# Tuning a minibinder against a MalT-like TPR protein

The target is a MalT-like TPR region domain-containing protein from Hyphomonadaceae, possibly a single domain of it.

Target sequence: MAQIAMIEGRYEEAETYLLGALANVGIYYRPRGFDHLSYIADLAENRALADDFEGAQAYLDQAQTVIDQFHGEEGVWHPKLVMAEALLVAKRDGAEAGEAYLRESGMTSQIVSRSLIGSFGWERLGTLGVNTAAL

Starting binder: MSIVERYRRIKTPEEGAELLKDIIDNDLVEVLSDPDAARVFYELVENPEVVKFVLKKISLSKLEEALNLAPDEEAISKVAHLIYKKRKQ

Backbone model:
Amino acid sequence: MAQIAMIEGRYEEAETYLLGALANVGIYYRPRGFDHLSYIADLAENRALADDFEGAQAYLDQAQTVIDQFHGEEGVWHPKLVMAEALLVAKRDGAEAGEAYLRESGMTSQIVSRSLIGSFGWERLGTLGVNTAAL
Amino acid sequence: MSIVERYRRIKTPEEGAELLKDIIDNDLVEVLSDPDAARVFYELVENPEVVKFVLKKISLSKLEEALNLAPDEEAISKVAHLIYKKRKQ
Repeated sequence: MAQIAMIEGRYEEAETYLLGALANVGIYYRPRGFDHLSYIADLAENRALADDFEGAQAYLDQAQTVIDQFHGEEGVWHPKLVMAEALLVAKRDGAEAGEAYLRESGMTSQIVSRSLIGSFGWERLGTLGVNTAAL
Repeated sequence: MSIVERYRRIKTPEEGAELLKDIIDNDLVEVLSDPDAARVFYELVENPEVVKFVLKKISLSKLEEALNLAPDEEAISKVAHLIYKKRKQ
């Protein structure tokens, strides 16, 4: 639902859905917070698509708080957070910056093919000029 | 002996790494299909001392095979994170 709204440029509708989903996932984020991070990543992506770069960064900062709380020193490598940050960096700082971020993050086409997040996010990055074919 | 019973007997991070390696190499799908065994996997992979030792023991090719078998996004995330750390050694 939210991904369709984001694709169609209905960013306020997408955010309303995602905030509702985030509120309802509360019981799931106590042990590790992974599903909580997934919704925060979608919120960050949605803000980046809407050209609200400060809002996108705020959601990424919120994700870092969840990581610190539930994942400690080991941290987390979360594919949706990587994609959301890549999108923010590519839109704010340019395609070359976005590609550099992805290379440093460890994102690869193999990981994308295993994750549902890659179906639209990967295409968006390519449309922005990120050389996804080389990753 | 079950994954849960093996975990209860572990006394050192190095023993934890042996168990985590066995799970990743041989049993990942079965372990993650059982909530109690899955909890063991996540406790091990989220322990920095266990991860330190498992990275010395496990091959990159085995981690890449595990990435293809991981049944859900959280498991993919943890295996991908190990791959990232292995490549940075």

All structures and binding effects described here are predicted by computation, not measured in a laboratory.

## Helix 6 and its neighbours

The first variant has serine in place of the binder's Glu74, on helix 6, and its predicted binding is judged far worse than that of the parent, the best design so far. The glutamate forms a salt bridge with target Arg32 and lies against target Phe34. Serine is probably too short to reach either, and the model no longer places the binder with confidence.

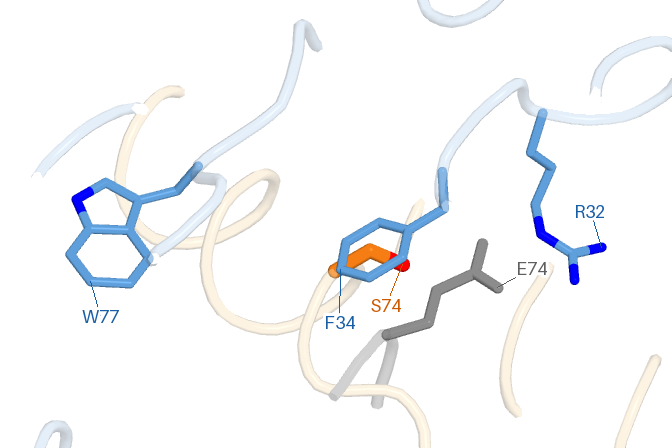
Serine (orange) in place of binder Glu74 (gray), overlaid on the parent's pose, with target Arg32, Phe34 and Trp77 (blue). Throughout, dashed lines are the polar contacts of just the one model drawn; the description keeps to bonds found in a majority of the models.

Glutamine in place of binder Ile76 is predicted to destabilize the complex. Isoleucine rests against target Arg114, whereas glutamine touches target Ser115 and Ile117. On helix 5, binder Leu67 and Asn68 lose contact with target Gln110, and Leu67 trades its backbone hydrogen bond to Arg114 for packing. A hydrophobic side chain at 76 may help keep this region seated.

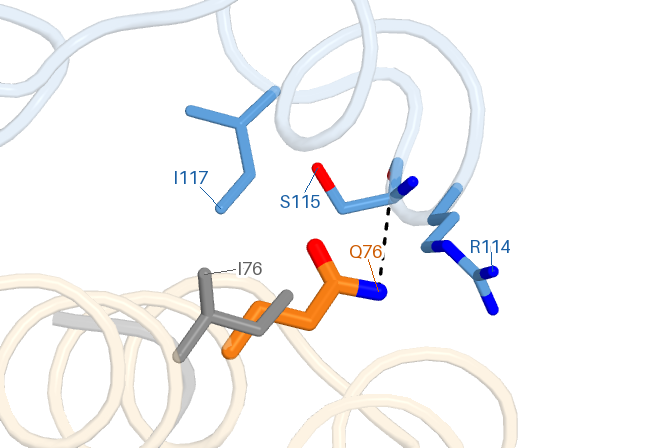
Glutamine in place of binder Ile76, with target Arg114, Ser115 and Ile117.

Leucine in place of binder Glu74, with serine in place of Lys85, yields a far looser binder in the prediction. The pair removes salt bridges to target Arg32 and to the target's own Glu74, respectively. No reliable pose emerges, and the blame cannot be divided between the mutations.

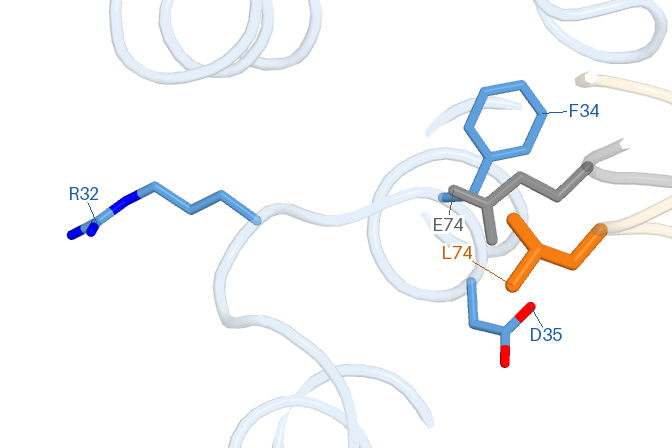
Leucine in place of binder Glu74, with target Arg32, Phe34 and Asp35.

With glutamate in place of Pro48 and alanine in place of Ile76, the binder is expected to bind far worse. Pro48, on helix 4, sits against target Glu74, so a glutamate there could be repelled. Alanine offers target Arg114 much less surface than isoleucine does. Either could matter, but the pose is too uncertain to tell.

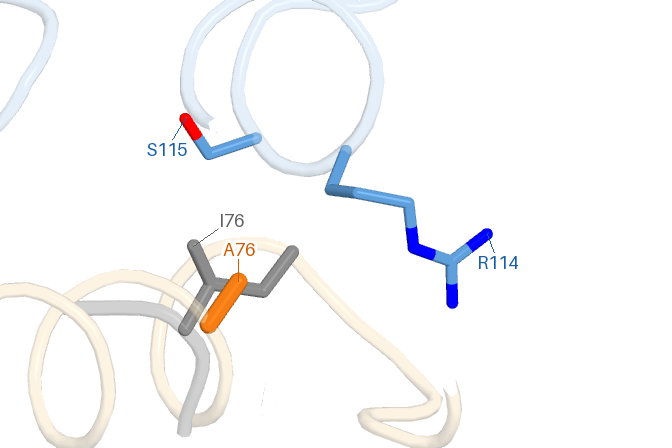
Alanine in place of binder Ile76, with target Arg114 and Ser115.

What glycine in place of binder Ala80 and leucine in place of Lys85 do to predicted binding is weaken it greatly. Ala80 nestles against target Trp77 and Ile111; glycine lacks its methyl group and tends to loosen helices. Leucine cannot keep the lysine's salt bridge with target Glu74. The model finds no convincing placement, and the original binder remains the parent.

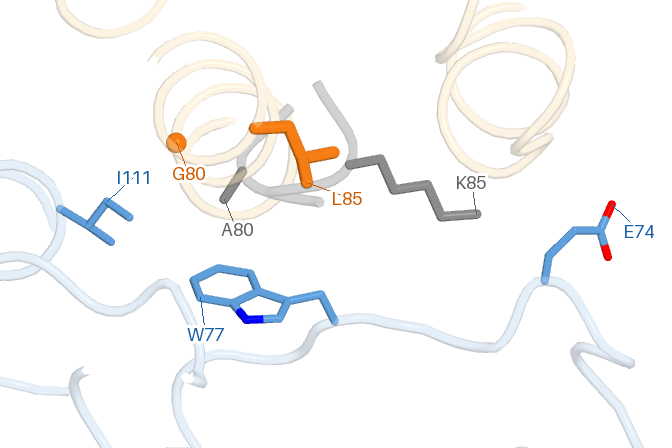
Glycine in place of binder Ala80 and leucine in place of Lys85, with target Glu74, Trp77 and Ile111.

The next variant has methionine in place of binder Glu74 and histidine in place of Tyr84, and its predicted binding is judged better. The binder shifts on the target. Met74 gives up the Arg32 salt bridge and lies against target Tyr29 and Asp35. Where Tyr84 touched target Ser105, His84 packs against and hydrogen-bonds to target Trp77. Binder Glu46 now meets target Arg30 and Phe34, though it also approaches the like-charged Asp35. The gain belongs to the pair, and both mutations enter the new parent.

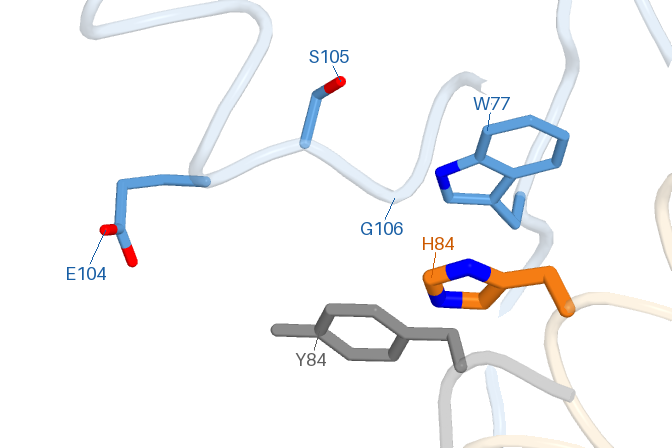
Histidine in place of binder Tyr84, with target Trp77, Glu104, Ser105 and Gly106.

Glutamate in place of binder Met74, with phenylalanine in place of His81, is predicted to destabilize the complex severely. The pose moves again, and the restored glutamate touches target Phe34 without recovering its salt bridge. His81 had packed against target Phe34 and Val76 and hydrogen-bonded to the backbone of Trp77. Phenylalanine leans on Trp77 but has no polar ring atom for that bond. Both losses may contribute.

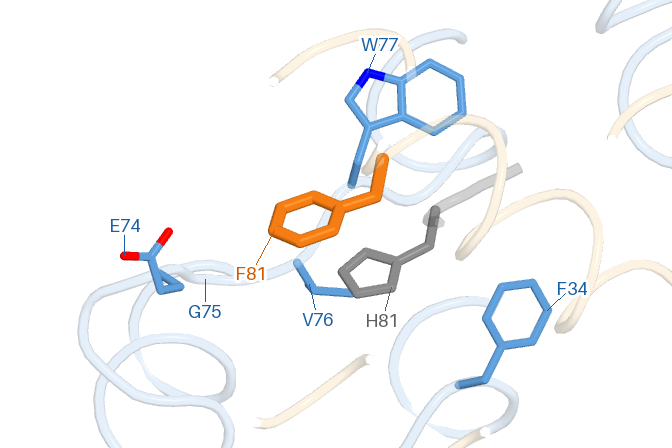
Phenylalanine in place of binder His81, with target Phe34, Val76 and Trp77.

## Contacts around target Phe34, Gln110 and Ser115

Aspartate in place of binder Glu46, with threonine in place of Glu64, yields a far looser modelled complex. In the parent, Glu46 on helix 3 lies against target Arg30 and Phe34 and hydrogen-bonds to the Phe34 backbone, while Glu64 on helix 5 touches target Gln110. Both replacements are shorter, but without a trustworthy pose the contacts cannot show which matters.

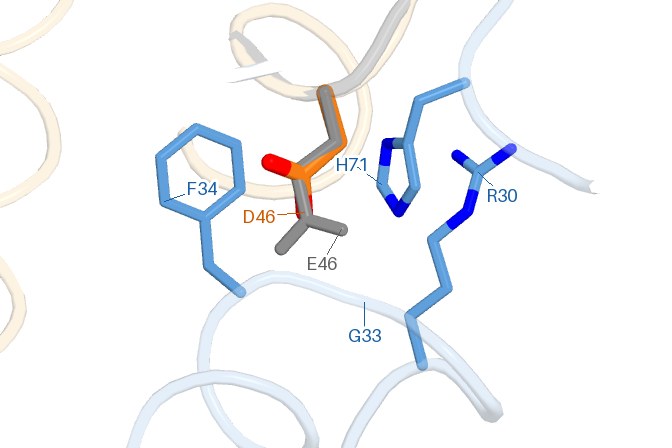
Aspartate in place of binder Glu46, overlaid on the parent's pose, with target Arg30, Gly33 and Phe34.

As for glutamine in place of Glu64 and lysine in place of Arg87, the binder is predicted to end up binding worse. Gln64 keeps the contact with target Gln110. Arg87, on helix 6, had hydrogen-bonded to that same residue, whereas the shorter lysine only grazes target Thr108. The missing bond is a plausible cause, though the lost charge at 64 may also count.

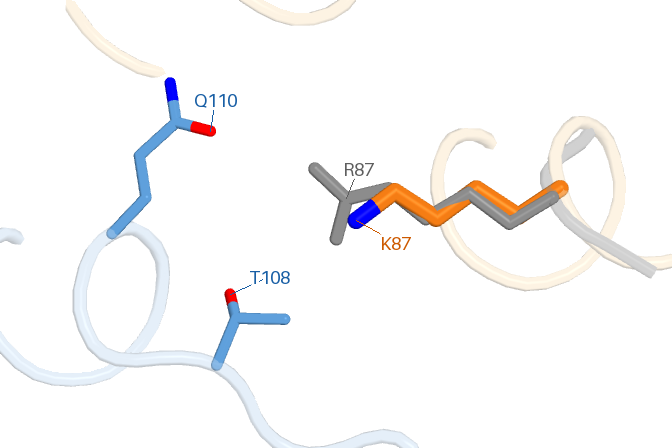
Lysine in place of binder Arg87, with target Thr108 and Gln110.

Alanine in place of binder Glu46 and leucine in place of Ala80 together weaken predicted binding sharply, leaving the pose unresolved. Alanine has no side-chain group to bond with the backbone of target Phe34. Ala80 now sits against target Pro79 and Ile111, where leucine may be too bulky.

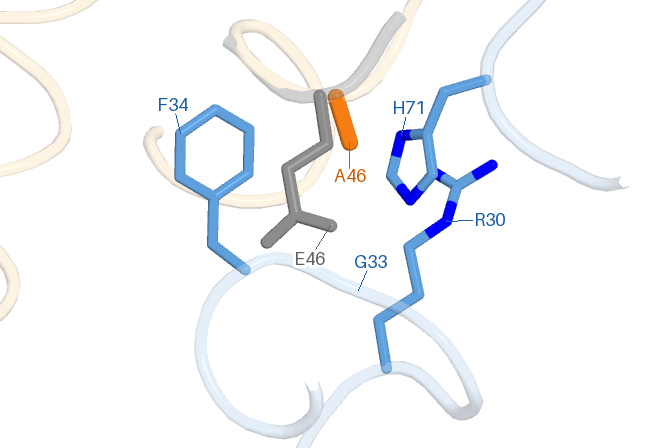
Alanine in place of binder Glu46, overlaid on the parent's pose, with target Arg30, Gly33 and Phe34.

A variant with serine in place of binder Glu73 is judged to bind worse in the model. From helix 6, the glutamate reaches a target loop, hydrogen-bonding to Ser115 and the backbone of Leu116 and touching Ile117. Serine makes no lasting contact, and binder His84 also loses its hydrogen bond to target Trp77. Reach seems important here.

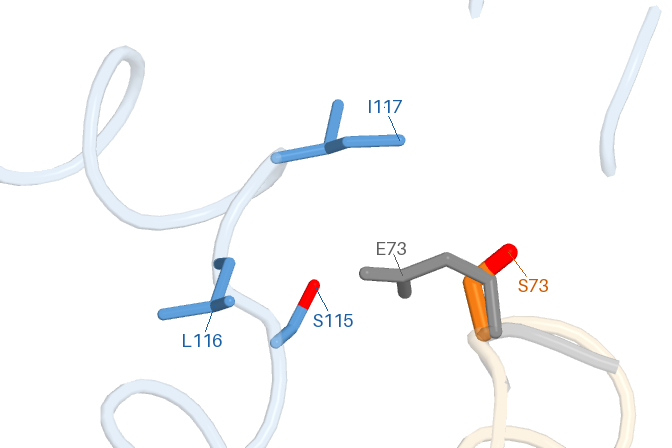
Serine in place of binder Glu73, with target Ser115, Leu116 and Ile117.

Phenylalanine in place of binder Met74 strongly destabilizes the predicted complex. The ring meets target Arg30, Pro31 and Phe34 instead of Tyr29 and Asp35, and the binder shifts. Binder Glu46 and Glu73 gain salt bridges to target Arg32 and Arg30, respectively, but Glu46 loses its packing against Arg30 and Phe34. A rigid ring probably cannot settle where flexible methionine does, and new salt bridges need not compensate.

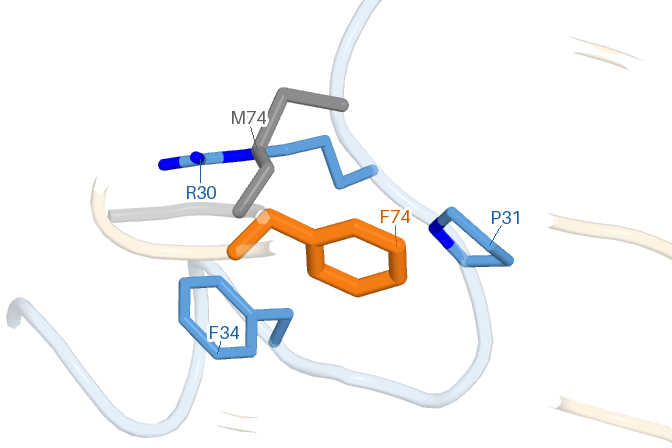
Phenylalanine in place of binder Met74, with the parent overlaid on the new pose, beside target Arg30, Pro31 and Phe34.

Tyrosine in place of binder Asn68, with isoleucine in place of His81, yields a far looser predicted binder with no dependable pose. Asn68, on helix 5, only brushes target Arg114. Isoleucine, like phenylalanine earlier, cannot supply histidine's hydrogen bond to the backbone of target Trp77. That points toward position 81, although neither replacement there comes alone.

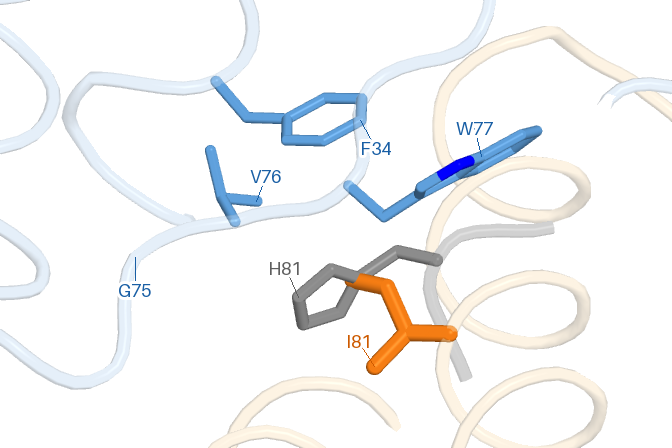
Isoleucine in place of binder His81, with target Phe34, Val76 and Trp77.

With arginine in place of Lys78, on helix 6, the binder is expected to bind better. Both residues lie against target Phe34 and form a salt bridge with target Asp35, and binder Glu46 gains a backbone hydrogen bond to target Arg30. The contacts change little, but arginine's broad, flat guanidinium group may suit an acid beside an aromatic ring. Arg78 joins the parent.

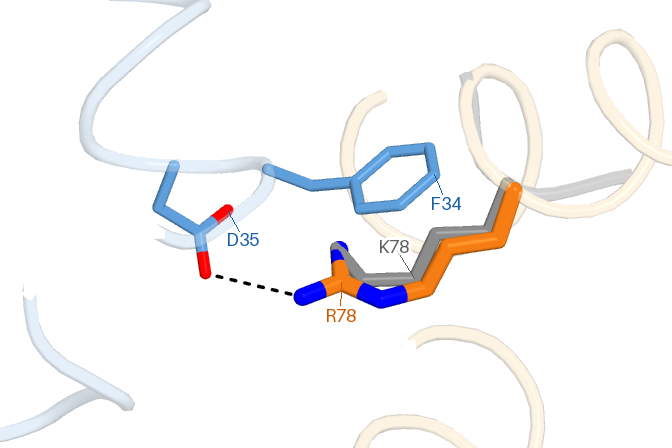
Arginine in place of binder Lys78, with target Phe34 and Asp35.

What isoleucine in place of binder Glu64 does to modelled binding is weaken it greatly. The parent's glutamate touches target Gln110, while the variant cannot be positioned reliably. Isoleucine, like the earlier threonine, branches close to the backbone and may suit this helical site poorly, although one modest contact hardly explains so large a loss.

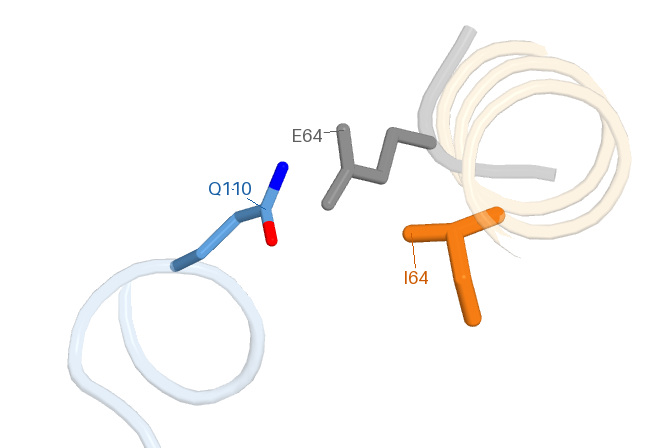
Isoleucine in place of binder Glu64, overlaid on the parent's pose, with target Gln110.

## The target's Phe34 and His71 region

The variant with aspartate in place of binder Glu46 and tyrosine in place of Pro48 is judged better in predicted binding. Asp46 keeps the hydrogen bonds to target Arg30 and Phe34, and its charge no longer sits close to target Asp35. Proline scarcely reached target His71 and Glu74, whereas tyrosine lies against His71 and Gly72. Less repulsion and fuller packing could both help, despite binder His84 losing its hydrogen bond to target Trp77. Both mutations are carried forward. Since aspartate is tolerated here, Thr64 becomes the likelier culprit in the earlier pairing, though the parents differ.

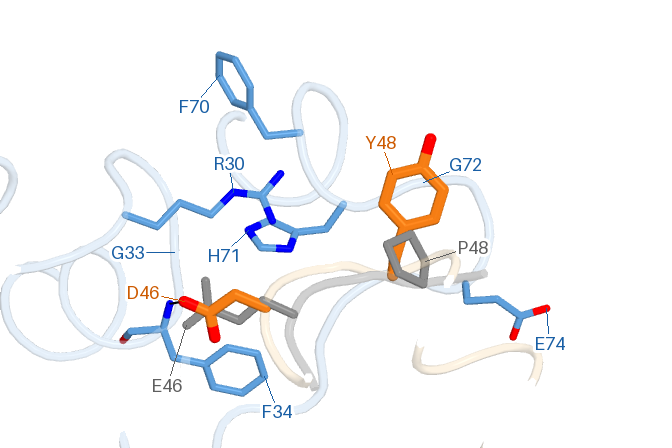
Aspartate in place of binder Glu46 and tyrosine in place of Pro48, with target Arg30, Phe34, His71 and Gly72.

Threonine in place of binder Val45, on helix 3, is predicted to destabilize the complex. Valine packs against target Phe34, while the similarly shaped threonine makes only glancing contact, and binder Asp46 picks up target Gly33. Exchanging a methyl group for a hydroxyl probably makes a poorer partner for the nonpolar ring.

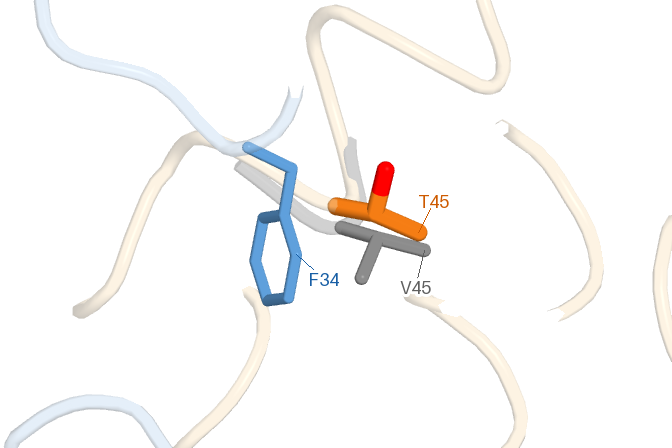
Threonine in place of binder Val45, with target Phe34.

Tyrosine in place of binder Arg78 yields a far looser binder in the model. It still touches target Phe34 but cannot form the salt bridge with target Asp35, and binder Met74 loses contact with target Tyr29. Lysine and arginine both make that bridge, so positive charge appears to be the key property.

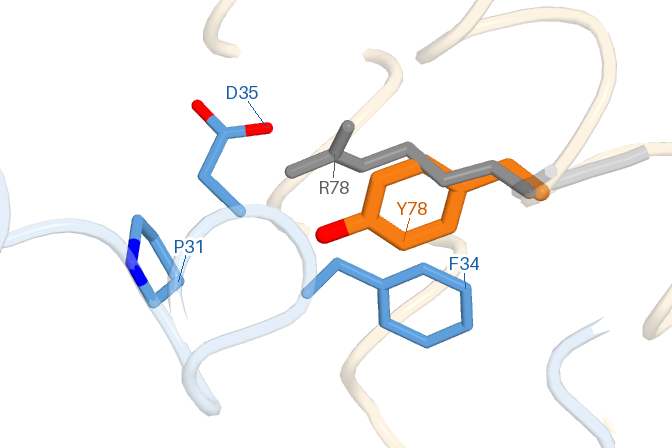
Tyrosine in place of binder Arg78, with target Pro31, Phe34 and Asp35.

## What this target wants from a binder

The best design carries Asp46, Tyr48, Met74, Arg78 and His84. It is predicted to bind far better than the starting binder, with a confidently modelled interface.

Final binder: MSIVERYRRIKTPEEGAELLKDIIDNDLVEVLSDPDAARVFYELVDNYEVVKFVLKKISLSKLEEALNLAPDEMAISRVAHLIHKKRKQ

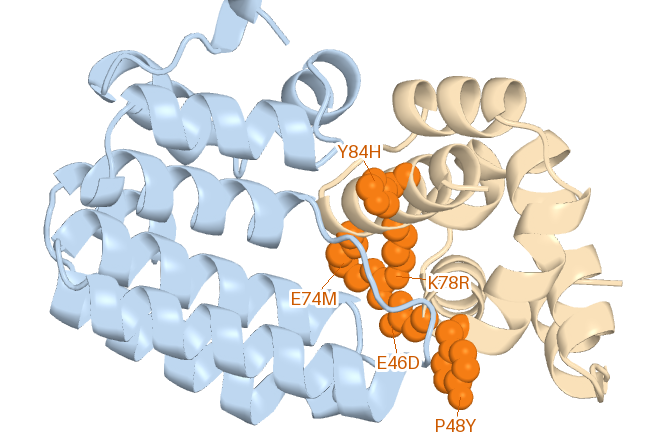
The whole final complex, with the target pale blue, the binder pale orange and side chains that differ from the start as orange spheres.

The predictions favor surrounding target Phe34 with a nonpolar Val45, a hydrogen-bonding Asp46, His81 and a positive residue at 78, preferably arginine, that also pairs with target Asp35. Nearby, they favor flexible methionine at 74 against target Tyr29 and tyrosine at 48 against target His71 and Gly72, though each arrived with a second mutation.

Along helix 6, they favor histidines at 81 and 84 beside target Trp77, small Ala80 against target Pro79 and Ile111, and Lys85 bonding to the backbone of target Glu74. Hydrophobic Ile76 and Leu67 lie against target Arg114, which also makes backbone hydrogen bonds with binder residues 67, 68 and 70, while the long Glu73 reaches target Ser115.

Taken singly, the mutations the predictions disfavor are serine at 73 or 74, phenylalanine at 74, tyrosine at 78, isoleucine at 64, and polar replacements for Val45 or Ile76. Evidence from paired mutations also cautions against changing Ala80, His81, Lys85 or Arg87.